The target was a thioredoxin family protein from Pseudomonas, possibly a single domain of the full protein.

Target sequence: MPEMTILEDVQAARQQLQPVPRPRPCVVLLHVEHCPPCKQLHPEVERVARVTPDVDFFSFQAEGQDALCEELGVVGFPAQVFTDCQGNQNAVVGTNWTRINSALDKLLPEHLRLKPRSP

The site centred on the target loop running from G73 to P78, with nonpolar side chains at V74, V75 and F77, and on the nearby strand residue V93. Around these lay the stretch from V32 to P37, a helix carrying C69 and the acidic D66 and E70, and a polar edge formed by T95, N96 and R99. All structures and binding effects described here were model predictions, and none should be taken as an experimental finding.

The starting design was a 66-residue helical minibinder: MTDEEVIELLMRLMKEYATNENDPFVAGLLISAMDGLESAGLVSAEAGRELYDRIYDFVYERRRNR

This is the structural model for those sequences.
């Protein structure tokens, strides 16, 4: 089953976060150490990744990456950056599953959309 | 409370508690709280977007002025 791929450095993260057309949409989970909401959210996103095979899921520890975060419009953690096949990007900060599911649904054609995913 | 009163309260908390080390945490908590208020119908979606924009400006203006 698909799992989240860990991006090991900022170059790998920037490659996945490029706002360019791609064959598959992706989600990049941005997290930092000593972040209780990040620890709560991470396994929930892993569960969603296992049931969402048409989307590639990645995680990146964004400690010290102010420049990348400013470019993405990310002000806090946890955050998820959703990139569709056209390269359109949207970021969701926090743990609000209504907003997370809405962003995920926009990555997929309607016939592939699942019922709302919540923890 | 009105939308503006909520935004002003949350921005006051951001300014009072955020440090260079913790501002991503404080921002995430305040955005999550505002999302909850919006979901409960207590503030508008416009208020949520306004709060986000004010937090973004505060965080990145501070970082540029260090």
């Amino acid at each position: 089953m698909p799992e989240m791929t860990i991006l090991e450095d900022v170059q790998a993260a920037r490659q996945q976060l490029q706002p360019v057309p791609r064959p598959r949409p992706c989600v990049v989970l941005l997290h930092v150490e000593h972040c209780p909401p990040c620890k709560q959210l991470h396994p929930e996103v892993e569960r969603v990744a296992r049931v969402t095979p048409d989307v590639d899921f990645f995680s990146f520890q964004a400690e010290g990456q102010d420049a990348l975060c400013e470019e993405l419009g990310v002000v806090g953690f946890p955050a998820q950056v959703f990139t569709d096949c056209q390269g359109n990007q949207n970021a969701v900060v926090g743990t609000n599953w209504t907003r997370i599911n809405s962003a995920l649904d926009k990555l997929l054609p309607e016939h592939l959309r699942l019922k709302p995913r919540s923890p | 409370m009105t939308d503006e009163e909520v935004i002003e309260l949350l921005m006051r908390l951001m300014k009072e508690y955020a440090t260079n080390e913790n501002d991503p945490f404080v921002a995430g908590l305040l955005i999550s709280a505002m999302d909850g208020l919006e979901s409960a119908g207590l503030v508008s979606a416009e208020a949520g977007r306004e709060l986000y924009d004010r937090i973004y400006d505060f965080v990145y203006e501070r970082r540029r002025n260090r």

On its second helix, P24 rested on target F77, F25 on V32 and C35, A27 on V75 and I31 on V93, while D35 and E38 paired with target R99. On its third helix, Y52, Y56 and Y60 hydrogen bonded to the target backbone around E70 to V74, and R63 and R64 paired with target D66 and E70. This was the first working design. Every substitution was in the binder, and each variant was made from and compared with the working design of the moment.

When P24W and Y60R were introduced, predicted binding weakened. The variant had no reliable placement on the target. Tryptophan put a large ring where proline had met target F77, and arginine replaced a tyrosine that had bonded to the backbone of target E70 and V74. Either change could have been responsible.

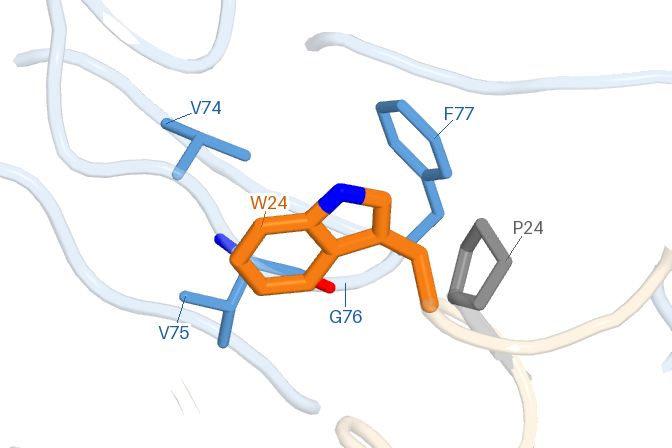
P24W, with the variant overlaid on the earlier pose near target V74 to F77, showing the old side chain in gray, the new in orange and target residues in blue. The close-ups each come from a single predicted structure, whose polar contacts are dashed; the description keeps to bonds found in a majority of the models.

The binder with E50R, Y52F and D57N was a weaker predicted hit than the working design. It could not be docked with confidence. Binder E50 and D57 had no lasting target contacts, whereas Y52 had bonded to the backbone of target G73. Loss of its hydroxyl was one possible cause, though the other substitutions also made the binder less negative.

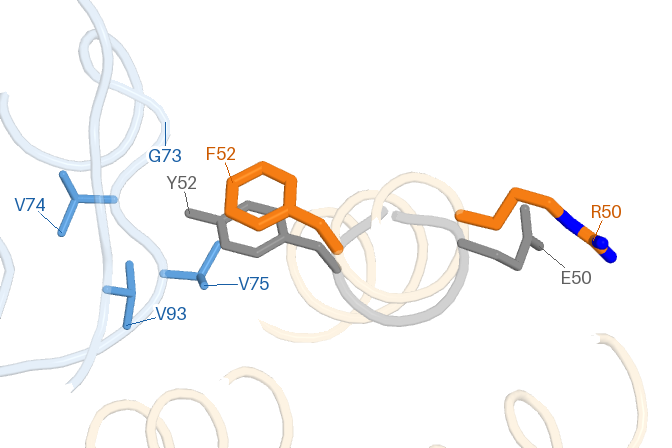
Y52F and E50R beside target G73, V74, V75 and V93.

Introducing Y52W alone lowered predicted binding. No dependable pose emerged. The tyrosine had lain against target V75 and V93 while bonding to G73, and the wider indole, with its donor in a different place, probably could not reproduce that fit.

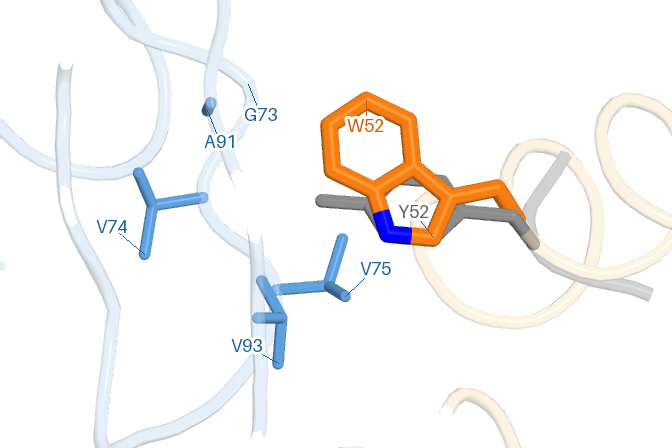
Y52W among target G73, V75, A91 and V93.

Together, P24F, F25L and E38D made predicted binding stronger. Where proline had reached only target F77, F24 spread across C69 and V74 through F77. On the third helix, Y52 gained a bond to the target V75 backbone, and V59 and Y60 settled against that valine. L25 gave up the contacts with target V32 and C35, and the shorter D38 lost the salt bridge to R99. Fuller nonpolar burial at position 24 plausibly outweighed those losses, although it was not tested alone. This became the working design.

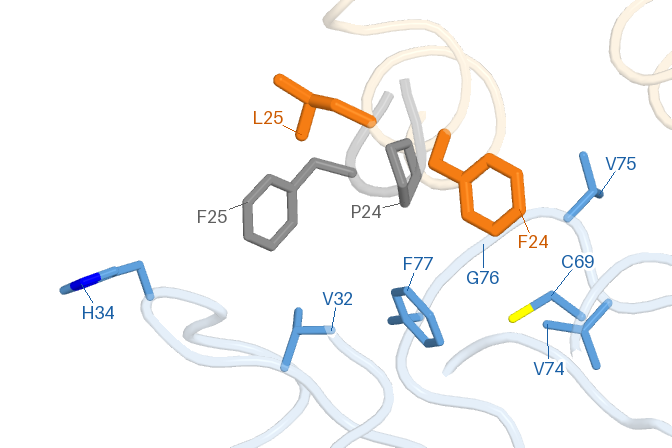
P24F and F25L with target V32, H34, C69 and V74 to F77.

With F24W, Y56K and Y60I introduced, modelled binding weakened greatly. The complex was left uncertain. Binder Y56 and Y60 had both bonded to the backbone of target E70, and neither replacement kept a ring or a hydroxyl. Tryptophan may also have crowded the hollow that F24 had filled.

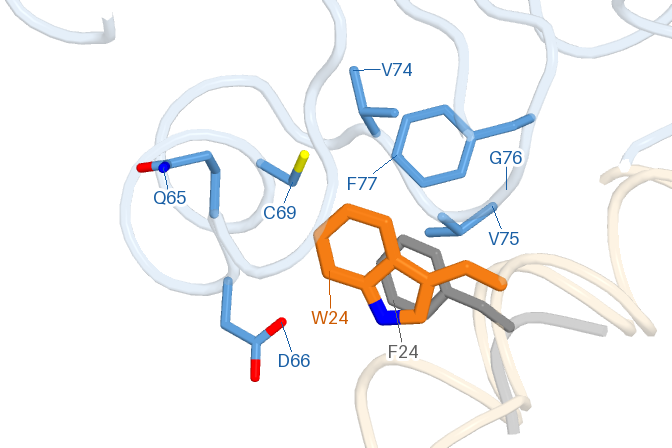
F24W near target D66, C69 and V74 to F77.

The binder carrying F24W, Y60R and N65K was a far weaker predicted hit. It had no trustworthy pose. Binder N65 had not engaged the target, so suspicion fell on the bulk at position 24 and the charge replacing Y60 beside target V75. That pairing had also fared poorly on the starting design, but its parts were never separated.

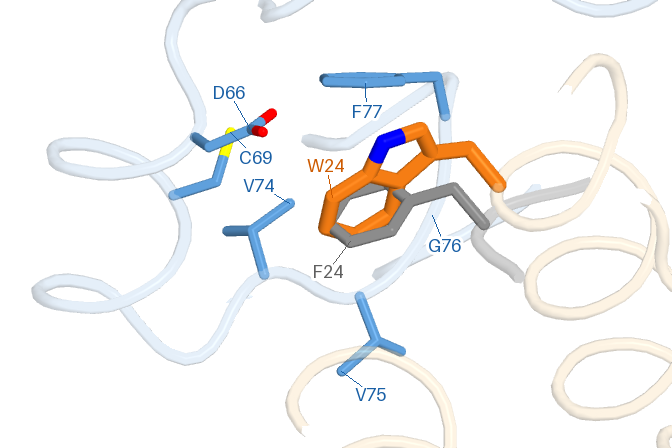
F24W with target C69, V75, G76 and F77.

Introducing D38E left predicted binding about the same. The longer acid regained the salt bridge to target R99 and bonded to N96, and smaller contacts appeared with P37 and T95. However, binder D35 lost its own bridge to R99, and Y56 and Y60 lost their bonds to the target E70 backbone. The gains and losses seemed to cancel, and the substitution was not kept.

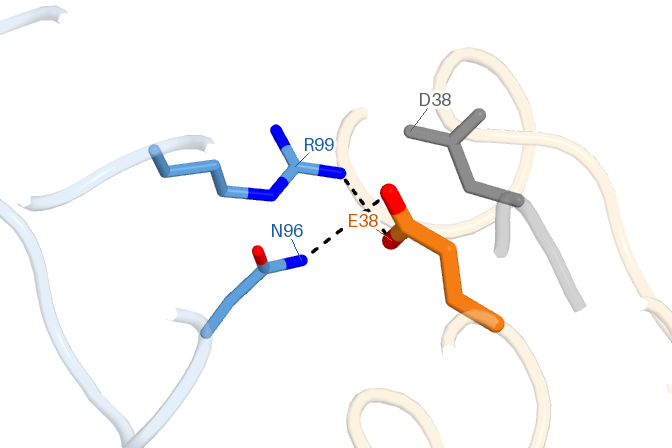
D38E beside target N96 and R99.

A27R made computed binding much weaker. The model could no longer place the binder with confidence. Alanine had sat directly against target V75, and a long, charged side chain probably found neither room nor a partner there.

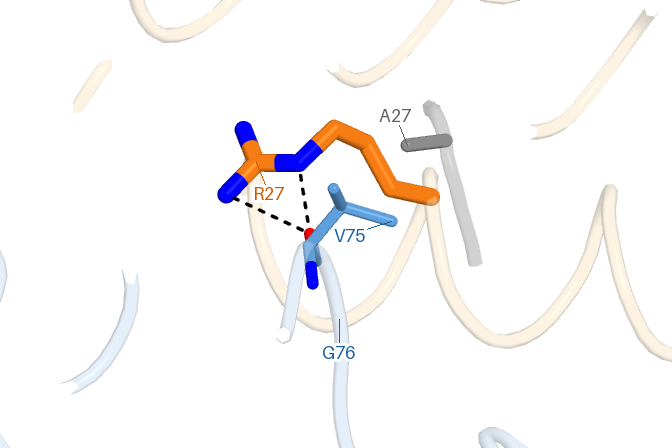
A27R next to target V75 and G76.

When F24M, A27P and R63F were introduced, predicted binding weakened. M24 reached the same target residues as phenylalanine had, but P27 only grazed V75, and F63 traded the salt bridge with target D66 for contact with E70. Binder Y52 and Y60 also loosened their hold on V75. Proline may have disturbed the second helix, though the lost charge pair could also have mattered.

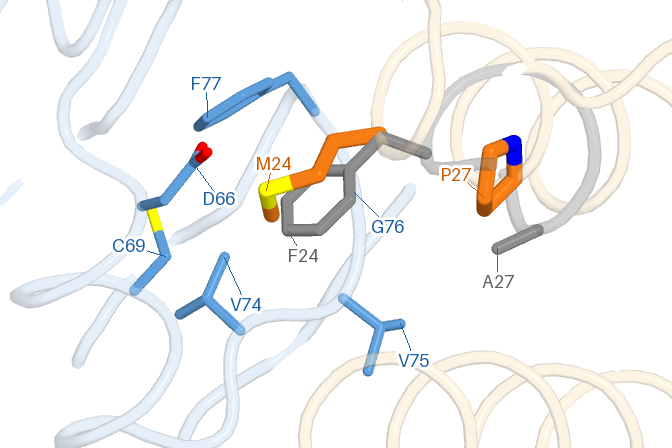
F24M and A27P with target D66, C69 and V74 to F77.

The binder with L25Y and R64H was a stronger predicted hit. H64 replaced the salt bridge to target E70 with a hydrogen bond and close packing on that residue. Y25, like the leucine before it, made no lasting contact, while Y52 lost its bond to the target V75 backbone and V59 drew away from that valine. The contacts did not clearly explain the gain. Both substitutions entered the working design.

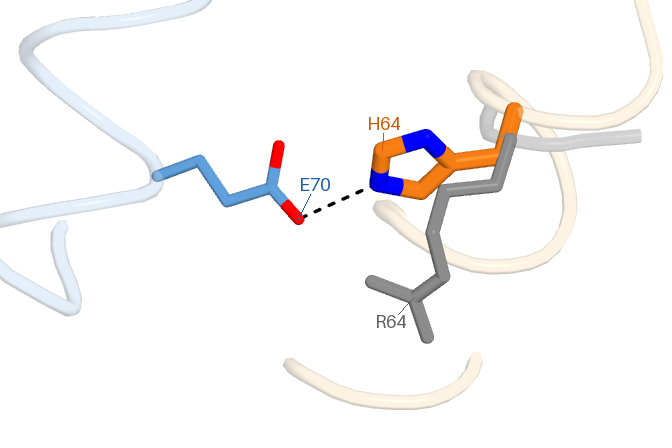
R64H beside target E70.

Introducing F24L, A40K and Y56H lowered predicted binding sharply. The binder moved to a different surface, with L24 against target T52, N101 and L104 and H56 only brushing V51 and P53. Position 40 stayed out of contact. Binder Y56 had lain along target E70, G73 and V75, and the smaller histidine may have been unable to hold that edge.

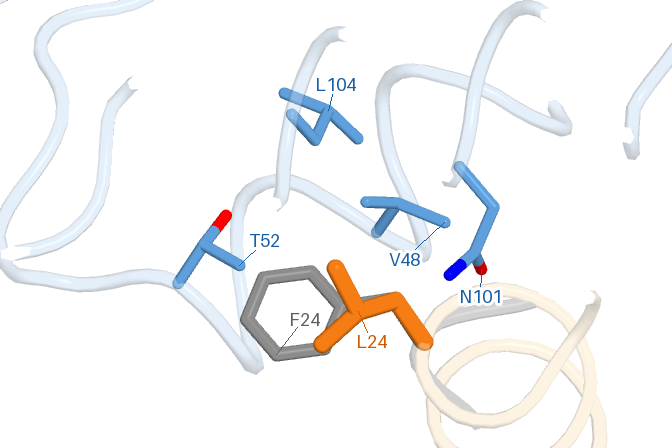
F24L, with the earlier binder overlaid on the variant's pose, near target V48, T52, N101 and L104.

F24R, I31T and Y60K made modelled binding far weaker. No convincing pose remained. Binder I31 had been only lightly engaged, but F24 and Y60 had both covered target V75. Placing charges at those positions probably carried a heavy cost of shedding water.

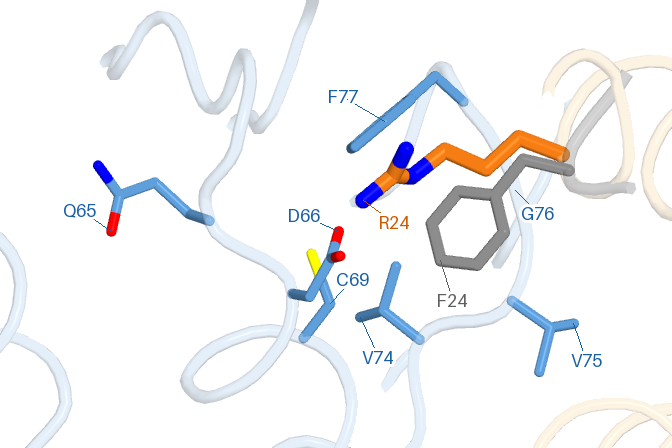
F24R, with the variant overlaid on the earlier pose, near target D66, C69 and V74 to F77.

With F24L, D38E and Y60M introduced, predicted binding improved. The pose shifted, leaving L24 on target C69, V75 and F77, while M60 gave up the tyrosine's backbone bonds and lay on G73 and V75. E38 engaged target N96 and R99, D35 bonded to the T95 backbone, and L29 and S32 met P37. In exchange, binder A27 and I55 eased off V75, and Y52 lost its bond to G73.

Since D38E alone had been neutral earlier, the benefit probably depended on the combination and the new seating. The result also showed that leucine at 24 was acceptable, pointing to its companions in the earlier displaced variant. All three substitutions were carried forward.

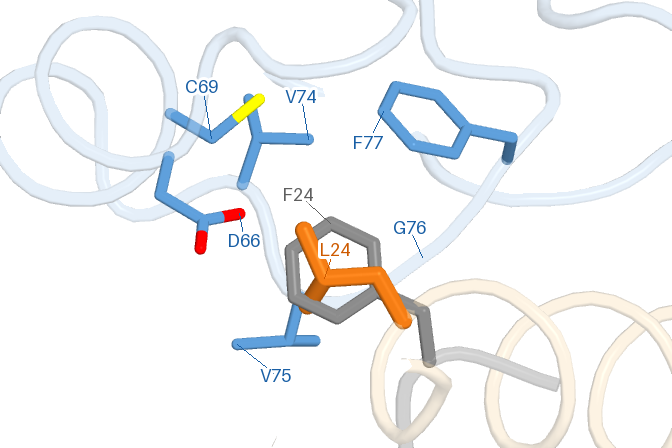
F24L with target C69, V75, G76 and F77.

The binder with A27L, I31N and Y52F was a far weaker predicted hit. Its placement was unreliable. I31 and Y52 had both pressed on target V93, so asparagine put a polar group against a nonpolar surface, while leucine added bulk near V75. Y52 had no hydrogen bond to the target in this working design, so a lost bond there was not an evident explanation.

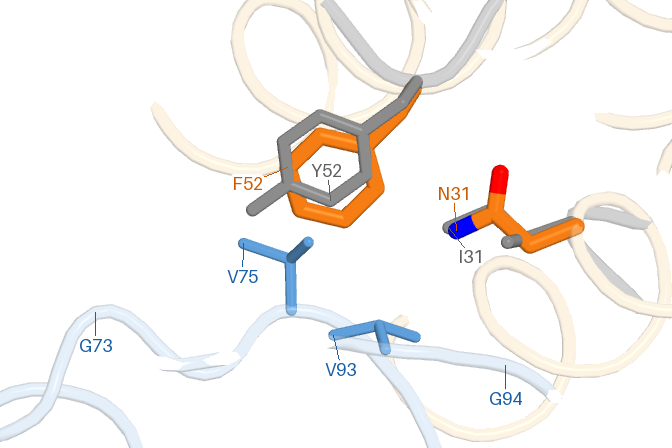
Y52F and I31N, with the variant overlaid on the earlier pose, near target G73, V75, V93 and G94.

Introducing Y25N, D35E and R49I lowered computed binding greatly. The model settled on no credible complex. Binder Y25 had by now bonded to the backbone of target H34, and D35 to that of T95 and N96 while pairing with R99. Shortening one and lengthening the other may have spoiled both fits. Removing binder R49 from beside the like-charged target R99 brought no rescue.

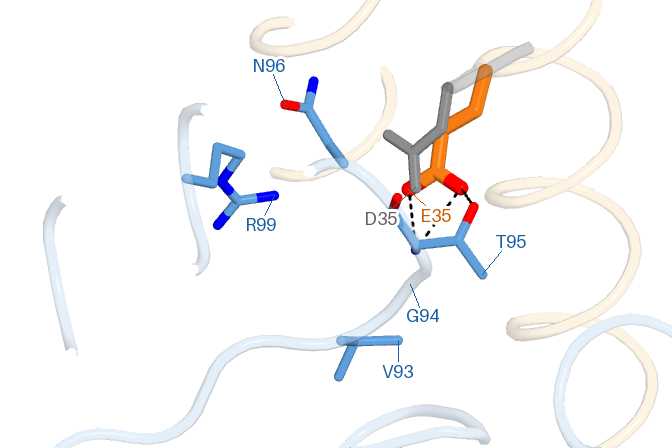
D35E with target V93 to N96 and R99.

I31L and G48E made predicted binding much weaker. The pose became uncertain. Leucine branches differently from the isoleucine that had met target V93. Glutamate might have attracted target R99, but binder G48 already skimmed that residue and may have left no space for a side chain.

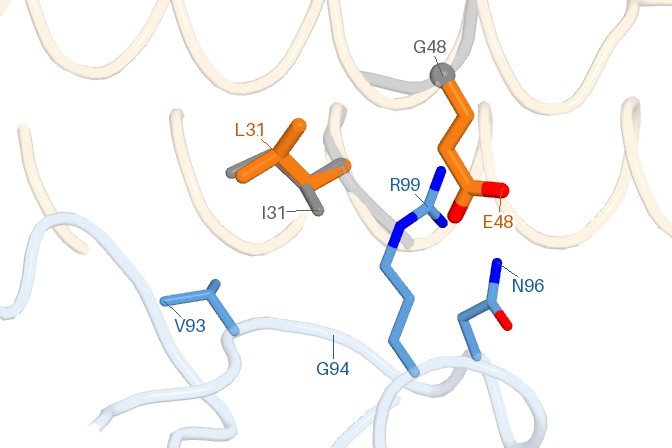
I31L and G48E, with the variant overlaid on the earlier pose, near target V93, G94, N96 and R99.

When D23Y was introduced, predicted binding improved. Neither side chain contacted the target steadily, so the effect was presumably indirect. Binder L24 extended onto target G76, the backbone bond to R99 passed from A45 to G48, and Y52 left V75 and bonded to the V93 backbone. The tyrosine may have adjusted the start of the second helix, and it joined the working design.

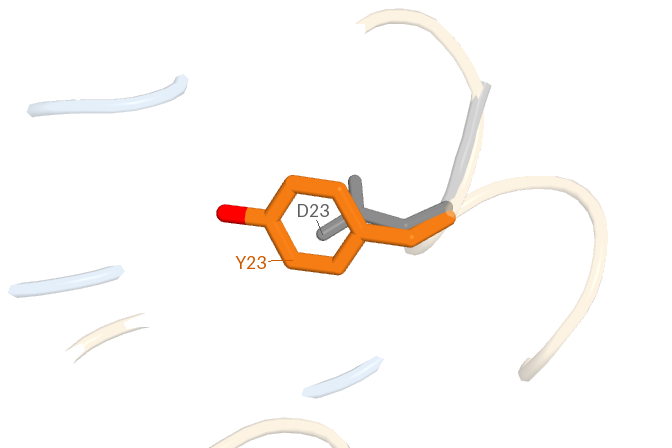
D23Y, with no target residue near enough to be drawn.

The binder with Y25H and I31A was a far weaker predicted hit. It relocated, with H25 at target W97 and N101 and A31 scarcely reaching V51. Y25 had held target H34 and C35, and I31 had covered V93, so shrinking both probably removed too much of the original footing.

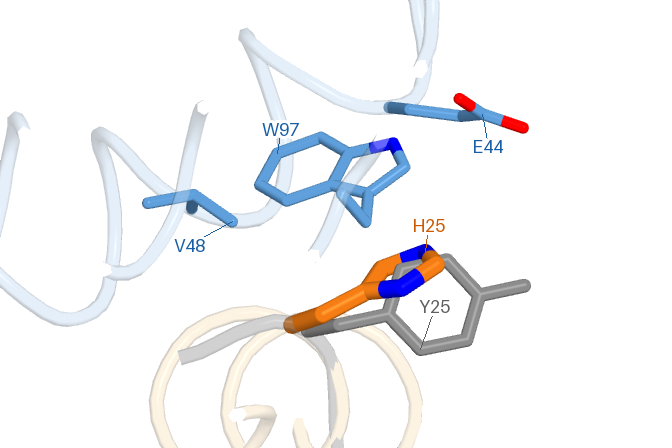
Y25H, with the earlier binder overlaid on the variant's pose, near target E44, V48 and W97.

Introducing L24K and V59F lowered modelled binding sharply. No secure pose was found. Lysine brought a charge into the nonpolar hollow of target C69, V75 and F77, and phenylalanine may have been too large where binder V59 had fitted against V75.

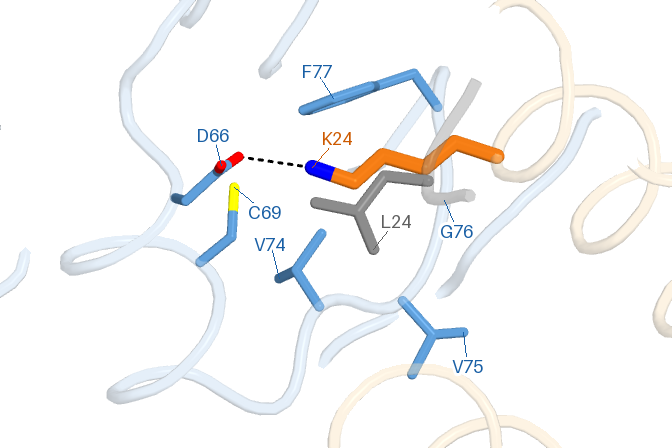
L24K near target D66, C69 and V74 to F77.

The best design overall was the D23Y variant, which had a confident modelled interface and far stronger predicted binding than the start. Its net substitutions were D23Y, P24L, F25Y, Y60M and R64H, with position 38 back at glutamate.

Final sequence: MTDEEVIELLMRLMKEYATNENYLYVAGLLISAMDGLESAGLVSAEAGRELYDRIYDFVMERRHNR

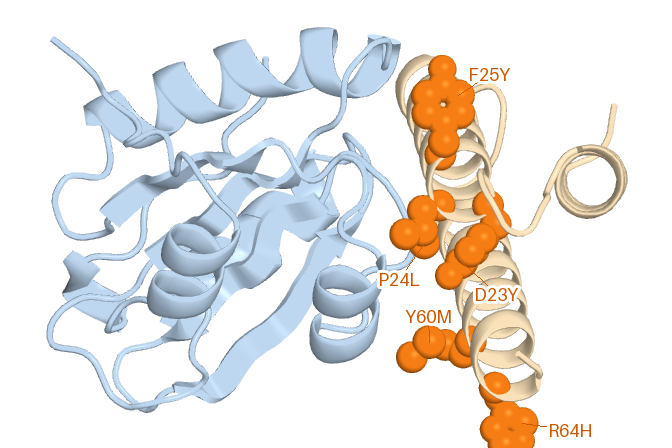
The whole final complex, with the target pale blue, the binder pale orange and side chains differing from the start as orange spheres.

The predictions favored a nonpolar core, with leucine or phenylalanine at binder position 24 against target C69, V75 and F77, Y56 and V59 on target V75, and I31 and Y52 on target V93. Position 60 accepted tyrosine or methionine. At the rim they favored binder Y25 by target H34 and C35, L29 and S32 by P37, and the acids D35 and E38 with the G48 backbone around N96 and R99. Binder R63 and R66 met target E70 in the final model, and Y23 helped without a direct contact.

The clearest things to avoid, each tested alone, were arginine at binder position 27 and tryptophan at 52. Variants with tryptophan or a positive charge at 24, a positive charge at 60, or any tested replacement of I31 or Y56 also had poorer predicted binding, though always alongside other substitutions. Overall, the predictions favored snug, uncharged side chains over target V75, F77 and V93, with charges kept at the edges near E70 and R99.